The target is an anti-sigma regulatory factor (Ser/Thr protein kinase) from Pseudonocardiaceae.

Target sequence: MTTHQLPRSDDQLRVVALEVADDLGDVATVRAWADRLLADLPDDRRRVAVWVAEELVTNALLHGEPPRQVRLLRRPGWLCVEVDDGCLDTACVRRSGGGGLRAVAAVSVTWGQWQRSTGKTVWAEIVTPV

Starting minibinder sequence: GKPPITAEFVRERYDFMISAVEYYFNKFKETGDVEALKEALFYAKNYLEGVKYGKFGRYISEEELQDYIKIAEEYVKELKEVLKEAES

This is the structural model for those sequences.
């Protein structure tokens, strides 16, 4: 590969991650973490993004398996919230697609699931101001 | 509400996908962390699938779509070779 480019010199992707304990009380920890990291967004955008993170983590806690991690991937104008869990079972993936993810779909650009050898990733994309 | 799907929206989305691959590949190049390399390959494979078979390709020209597909294919090929060498 002769070159691969960063998107632009001033538009680098930023990635932060948090390990999620196997405990529903950790949703509050995720909220505080995301709220702090997204403090630069307008309130309406930040509240939507934090809510999406909470929903995806809650889904992973209720229907997935440990280990779990939440990530925020962002560049100006875009944010992706990703949640990993250790569930390899196809039925577990179907359960994860329940009512909470319909609400996520309503506020996100798009969302999806990717299979891993170690589990799955559920993700949602949100447009943010530049 | 949801933004309208335009060619520019699709280009920005695909550029974001490529930047995630590059983030993890650069992390590997800077640190030697093979797990970052595996992550780069994971993103590259999933983004190739999304570009080739996803619903957004119809919003950009066939030429642009093929350019994105080629970029993703080249990343998958390179990352597989680099990973093979890193694990040997």
């Amino acid at each position: 590969m002769t070159t691969h480019q960063l998107p632009r010199s001033d538009d680098q992707l930023r990635v932060v991650a948090l390990e999620v304990a196997d405990d529903l009380g950790d949703v509050a920890t995720v909220r505080a973490w995301a709220d702090r990291l997204l403090a630069d967004l307008p309130d309406d955008r930040r509240r939507v993004a934090v809510w999406v993170a909470e929903e995806l983590v809650t889904n992973a806690l209720l229907h997935g398996e440990p280990p779990r991690q939440v990530r925020l991937l962002r560049r100006p104008g875009w944010l992706c919230v990703e949640v990993d869990d250790g569930c390899l079972d196809t039925a577990c993936v179907r359960r994860s697609g329940g009512g909470g993810l319909r609400a996520v779909a309503a506020v996100s650009v798009t969302w999806g699931q990717w299979q891993r050898s170690t589990g799955k990733t559920v993700w949602a994309e949100i447009v943010t101001p530049v | 509400g949801k933004p309208p799907i335009t060619a520019e929206f699709v280009r920005e989305r695909y550029d974001f996908m490529i930047s995630a691959v590059e983030y993890y590949f650069n992390k590997f190049k800077e640190t030697g962390d093979v797990e970052a390399l595996k992550e780069a390959l994971f993103y590259a494979k999933n983004y190739l699938e999304g570009v080739k078979y996803g619903k957004f390709g119809r919003y950009i020209s066939e030429e642009e779509l093929q350019d994105y597909i080629k970029i993703a294919e080249e990343y998958v090929k390179e990352l597989k070779e680099v990973l093979k060498e890193a694990e040997s």

All structures and changes in binding described here are computational predictions, and none has been measured.

The first mutant is Y23I/N26S, in the binder's first helix. Tyr23 rests against the target's Leu13 and Val15, while Asn26 only grazes the target's His4. The mutant ranks far worse than the starting design, which remains the template, the best design so far and the basis for further edits. No reliable binding arrangement is predicted, so there are no new contacts to inspect. Losing an aromatic ring from a hydrophobic patch is a plausible cause, but the two edits cannot be separated.

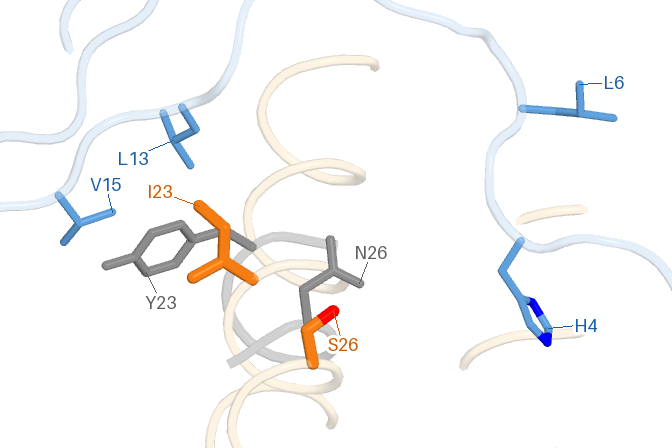
Y23I/N26S near target His4, Leu6, Leu13 and Val15, with old side chains in gray, new ones in orange and target residues in blue. Only one of the repeated predictions is pictured each time, with dashes for its possible hydrogen bonds; some don't hold up in repeat predictions, and the text doesn't count them.

E12N/E49N replaces two acidic side chains with neutral amides. Glu12, in helix 1, lies against the target's Trp78, and Glu49, in helix 2, has no lasting contact. The mutant comes out ahead in the prediction and becomes the template. Asn12 still meets Trp78 and Asn49 finds no partner, so the contacts do not explain the gain. Reduced negative charge may help, though neither edit can be credited alone.

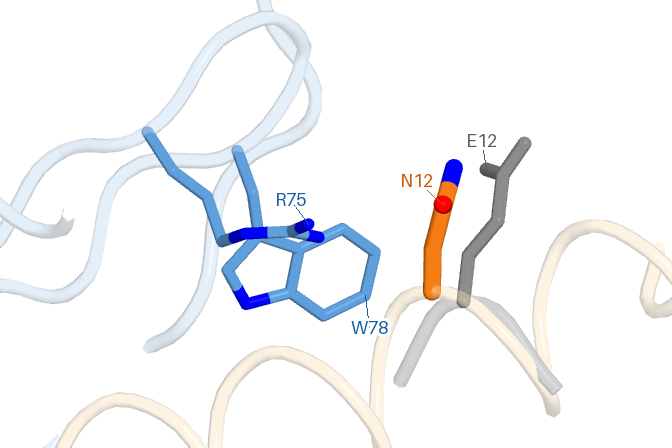
E12N beside target Arg75 and Trp78.

F16E/M17W alters neighbors in helix 1. Phe16 sits among the target's Leu13, Leu73, Arg75, Trp78 and Cys80, and Met17 touches the target's Trp114. The modelled interface deteriorates sharply. Glu16 forms a salt bridge with Arg75 and keeps Trp78, but gives up the leucines and the cysteine. Trp17 reaches the target's Trp114 and Trp123 and hydrogen-bonds to its Glu125. These additions probably cannot repay the cost of putting a charge in a largely hydrophobic pocket, although the bulky tryptophan may share the blame.

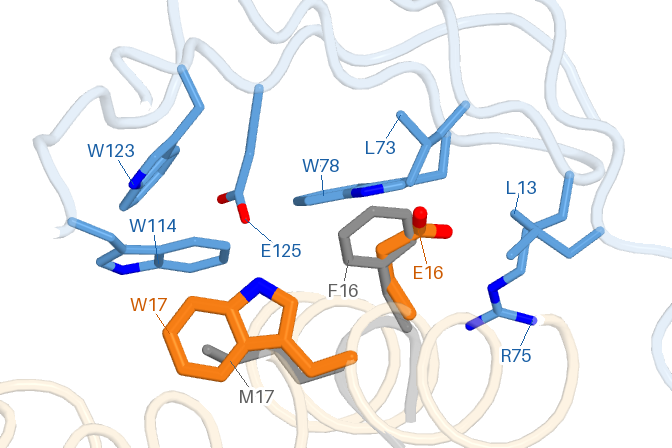
F16E/M17W among target Leu13, Leu73, Arg75, Trp78, Trp114, Trp123 and Glu125.

In R13P/E39H, both original residues make salt bridges: Arg13 in helix 1 with the target's Glu125, and Glu39 in helix 2 with its Arg116. Arg13 also leans on the target's Trp78. This mutant underperforms the template in silico. Pro13 has no stable contact, while His39 hydrogen-bonds to the target's Glu82 and touches its Trp114. The binder shifts, gaining hydrogen bonds from its Tyr24 to the target's Arg71 and Glu82 but losing contacts made by its own Lys2, Pro3 and Phe9. The missing salt bridges and proline's tendency to disrupt helices could both contribute.

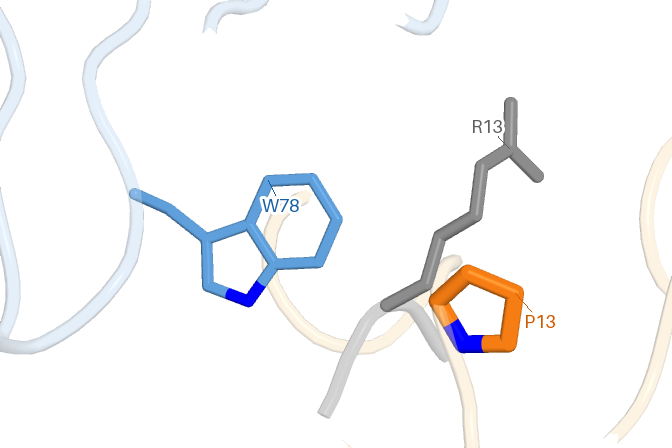
R13P near target Trp78, with the old binder superimposed on the new pose.

Y23S changes only the binder tyrosine that covers the target's Leu13 and Val15. It comes out far behind in the prediction. Ser23 scarcely reaches Leu13, and elsewhere the binder's Asn12 leaves the target's Trp78 and its Asp15 loses a salt bridge to the target's Arg8. This single edit suggests that position 23 needs a broad nonpolar surface, which would also fit the earlier result with the smaller isoleucine.

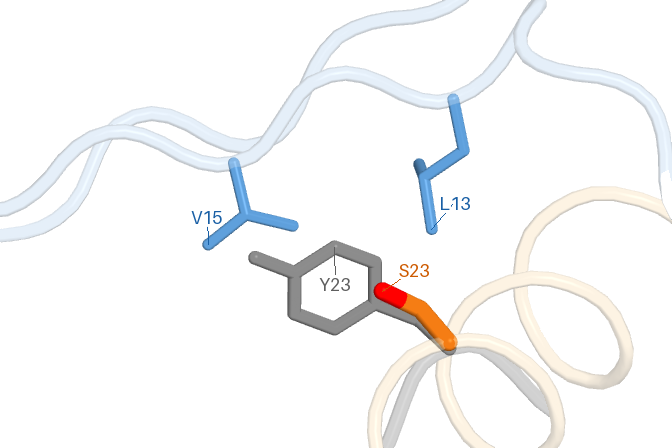
Y23S opposite target Leu13 and Val15.

F25T removes a helix 1 ring that has no persistent contact with the target. The ranking is essentially unchanged, and the template keeps Phe25. Thr25 also stays out of the interface, so an aromatic residue's value seems to depend on what it faces.

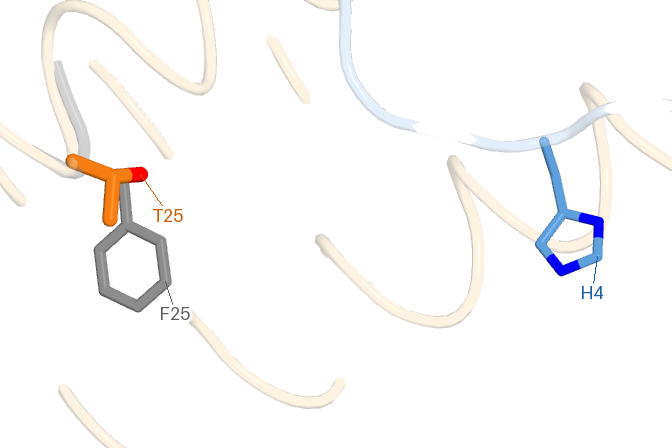
F25T with target His4.

Y43M edits helix 2, where Tyr43 lies against the target's Glu82 and Trp114 and hydrogen-bonds to that glutamate. The mutant ranks far worse, and the binder can no longer be placed on the target with confidence. Methionine is hydrophobic but has neither a flat ring nor a hydroxyl, and either or both may be needed here.

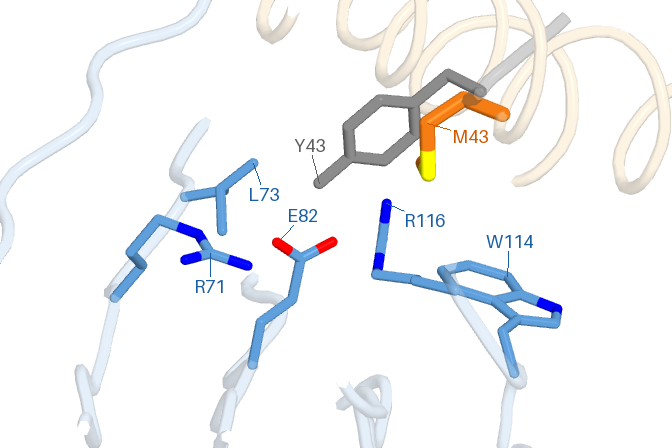
Y43M near target Arg71, Leu73, Glu82, Trp114 and Arg116.

S19W puts tryptophan in place of a helix 1 serine that touches the target's Leu13. In silico, it underperforms by a wide margin. The prediction gives no trustworthy complex, so the cause is uncertain, but there may be too little room between the two proteins for an indole ring.

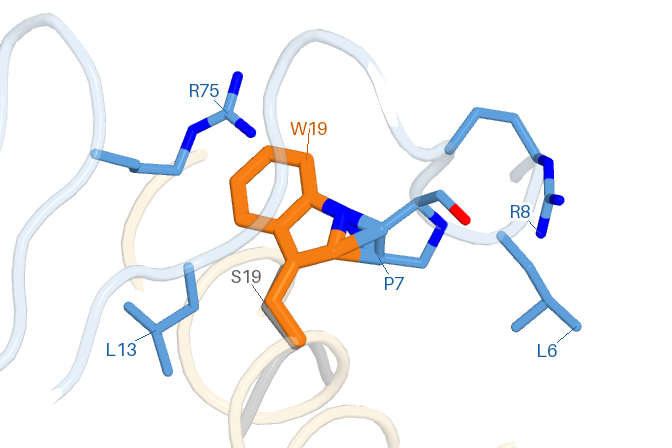
S19W with target Leu6, Pro7, Arg8, Leu13 and Arg75.

F16R/F42I replaces two binder rings: Phe16, in the pocket around the target's Leu73 and Trp78, and Phe42, which extends from helix 2 to the target's Trp114 and Arg116. The pair falls far behind the template in the prediction, with no dependable binding geometry. Arginine would bring positive charge into a mostly nonpolar site beside the target's Arg75, a likely penalty, though the effect of Ile42 is not isolated.

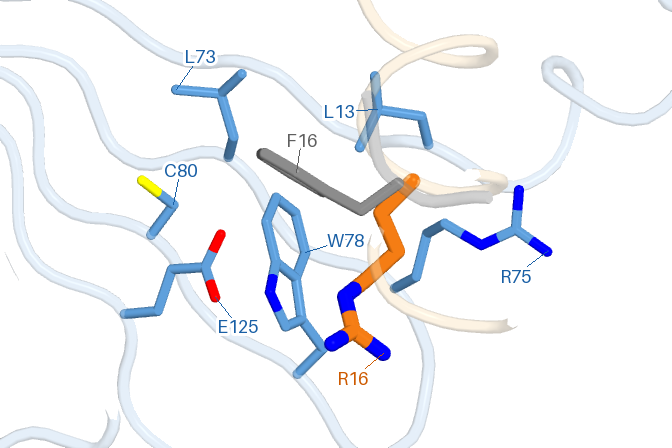
F16R among target Leu13, Leu73, Arg75, Trp78, Cys80 and Glu125.

F16V/F42H edits the same two rings, one in the pocket and one against the target's Trp114 and Arg116. The modelled interface deteriorates greatly. His42 retains both partners and adds a hydrogen bond to Arg116, whereas Val16 reaches only the target's Arg75 and Trp78. The binder's Phe9, Asn12 and Arg13 all lose their hold on Trp78. The pattern points to an underfilled pocket unsettling helix 1, without ruling out a cost from histidine.

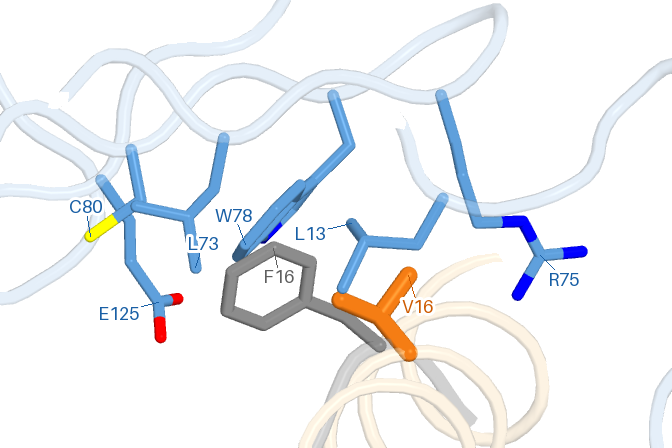
F16V with target Leu13, Leu73, Arg75, Trp78 and Cys80.

K29R/E39D preserves the charge at both binder positions. Lys29 in helix 1 has no regular target partner, and Glu39 pairs with the target's Arg116. The mutant ranks worse. Arg29 remains unengaged and Asp39 keeps the salt bridge, but the one between the binder's Asp15 and the target's Arg8 disappears. A shorter acid might tug the binder out of position, though the local contacts offer no clear explanation.

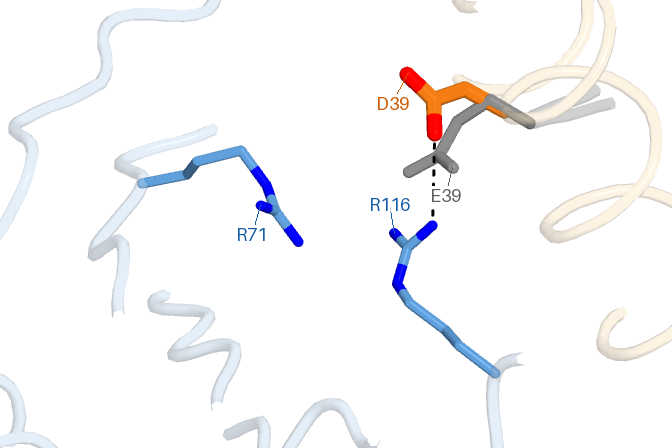
E39D beside target Arg71 and Arg116.

E22Y changes a helix 1 glutamate that touches the target's Leu6 in the template. It comes out behind in the prediction. Tyr22 lies against the target's Pro7 instead, and the binder's Ser19 gains a hydrogen bond to the target's Arg75. These contacts do not account for the decline, and they show that an extra hydrogen bond need not mean a better design.

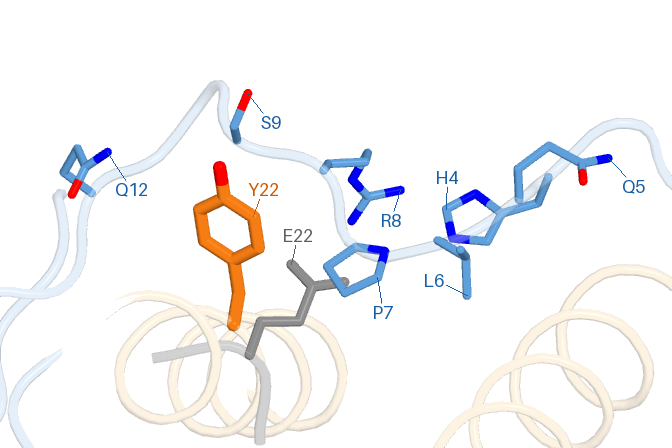
E22Y near target His4, Gln5, Leu6, Pro7 and Arg8.

A20V enlarges a helix 1 alanine that only brushes the target's Leu13. The modelled interface improves greatly, and this mutant becomes the template. Val20 fits against the target's Leu13 and Leu73, and the binder's Tyr47 now meets the target's Trp114. The gain comes even though the binder's Pro3, Asn12 and Asp15 lose their respective contacts with the target's Val109, Trp78 and Arg8. Valine's two extra methyl groups probably fill a gap, extending the hydrophobic surface already buried by the binder's Phe16 and Tyr23.

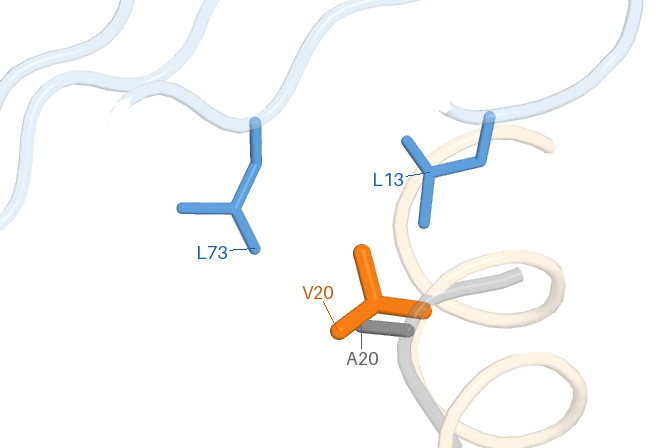
A20V facing target Leu13 and Leu73.

F42Y/Y47F adds a hydroxyl to one helix 2 ring and removes it from another. Both original residues touch the target's Trp114, and Phe42 also meets its Arg116. The mutant underperforms the new template in silico. Tyr42 keeps those partners and hydrogen-bonds to the target's Thr121, but Phe47 loses steady contact. Several contacts form near the binder's N-terminus, while its Lys2 loses a hydrogen bond to the backbone of the target's Ser108. Poorer coverage of Trp114 or the cost of burying a hydroxyl could be responsible.

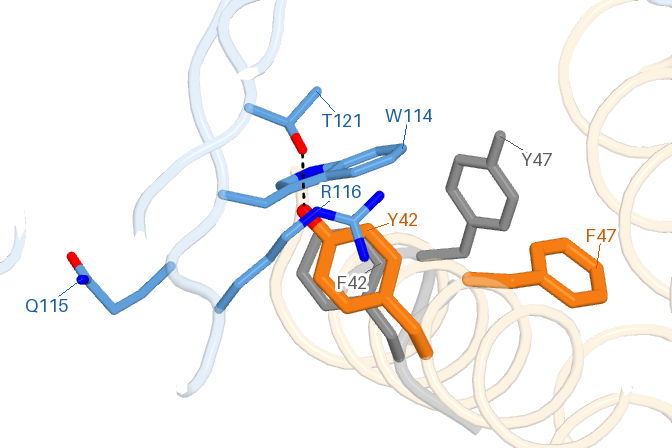
F42Y/Y47F around target Trp114, Gln115, Arg116 and Thr121.

D67N neutralizes a helix 3 aspartate that lies away from the target. The prediction puts it about level with the template, and the edit is not carried forward. Asn67 likewise has no target partner, and a new hydrogen bond from the binder's Tyr43 to the target's Arg71 brings no evident benefit.

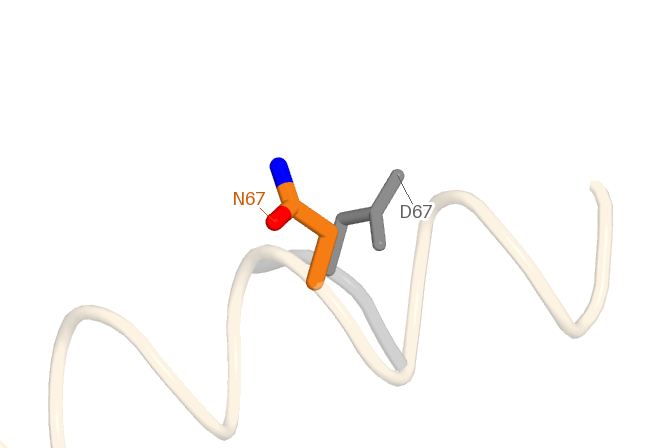
D67N, with no target residue near enough to draw.

F16L changes just the binder ring seated among the target's Leu13, Leu73, Arg75, Trp78 and Cys80. The mutant ranks worse. Leu16 holds Arg75 and Trp78 but loses the rest, while the binder's Tyr43 again gains a hydrogen bond to the target's Arg71. Hydrophobic character alone appears insufficient: the pocket seems to need phenylalanine's reach and flat shape, consistent with the paired mutants carrying glutamate, arginine or valine here.

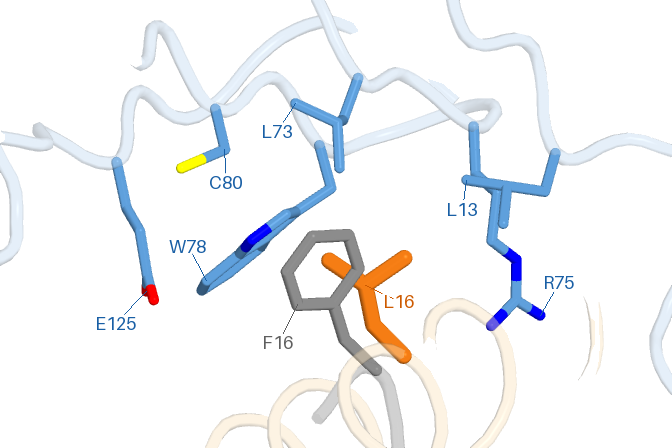
F16L among target Leu13, Leu73, Arg75, Trp78 and Cys80.

F9L makes the same substitution earlier in helix 1, where Phe9 touches the target's Trp78, Val109 and Val127. It outperforms the template in silico and takes its place. Leu9 keeps only Trp78, and the binder's Lys2 loses its hydrogen bond to the target's Ser108 backbone. However, the binder's Pro3 and Phe56 settle against Val109, and its Asn12 returns to Trp78. The smaller side chain may let surrounding residues approach the target more closely.

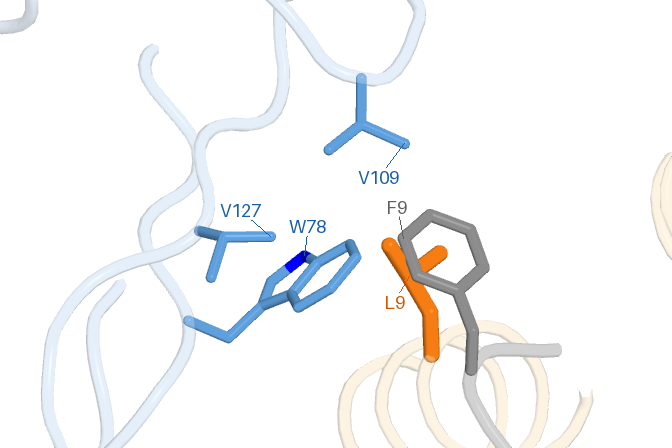
F9L beside target Trp78, Val109 and Val127.

L9Y/D15E edits the binder's Leu9, which rests on the target's Trp78, and Asp15, which now hydrogen-bonds to the target's His4. The mutant comes out far behind in the prediction. Tyr9 contacts the target's Trp78, Val109 and Val127 and hydrogen-bonds to its Glu125, but the binder's Phe56 leaves Val109. Glu15 gives up His4 and merely skims the target's Arg75. A ring at position 9 may again keep neighbors away, though the lost His4 bond could matter as much.

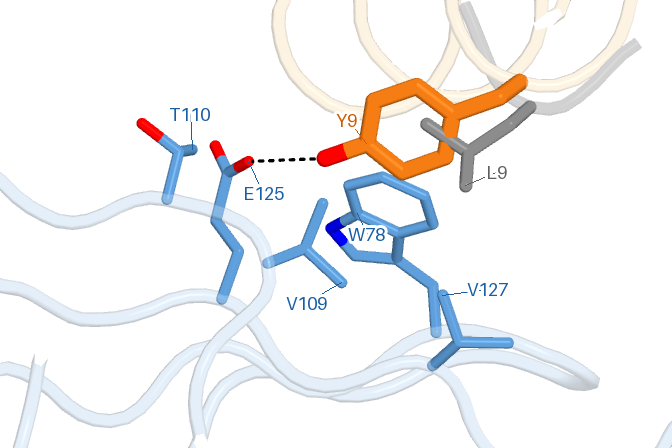
L9Y with target Trp78, Val109, Thr110, Glu125 and Val127.

The best design overall is F9L/E12N/A20V/E49N, which ranks far better than the start and has a confidently predicted interface.

Final sequence: GKPPITAELVRNRYDFMISVVEYYFNKFKETGDVEALKEALFYAKNYLNGVKYGKFGRYISEEELQDYIKIAEEYVKELKEVLKEAES

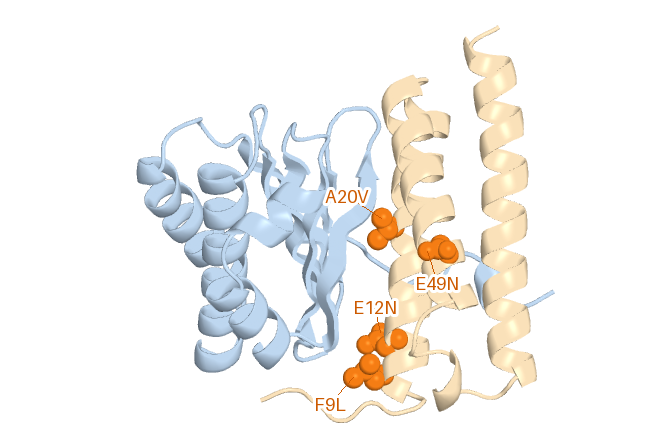
The final complex, with the target in pale blue, the binder in pale orange and side chains that differ from the start as orange spheres.

Against this target, the predictions favor a closely fitted hydrophobic face on the binder's first helix. Phe16 fills the pocket formed by the target's Leu13, Leu73, Arg75, Trp78 and Cys80, Val20 adds a compact branched side chain against the two leucines, and Tyr23 covers the target's Leu13 and Val15. The preferred size depends on the site: leucine ranks above phenylalanine at binder position 9 but below it at 16, and serine ranks far above tryptophan at 19.

On helix 2, the favored designs gather Phe42, Tyr43, Asn46 and Tyr47 around the target's Trp114, with Tyr43 also hydrogen-bonding to the target's Glu82. They keep salt bridges from binder Arg13 to target Glu125 and from binder Glu39 to target Arg116. Asparagines at binder positions 12 and 49 are supported only as a pair.

The predictions argue against shrinking the binder's residue 16 or 23, trading Tyr43 for methionine, or placing a large ring at 19 or 22. Paired edits also suggest avoiding a charge at 16, proline at 13 and tyrosine at 9. Added hydrogen bonds repeatedly fail to lift a design, so the modelled interface appears to depend first on how well its nonpolar side chains fit.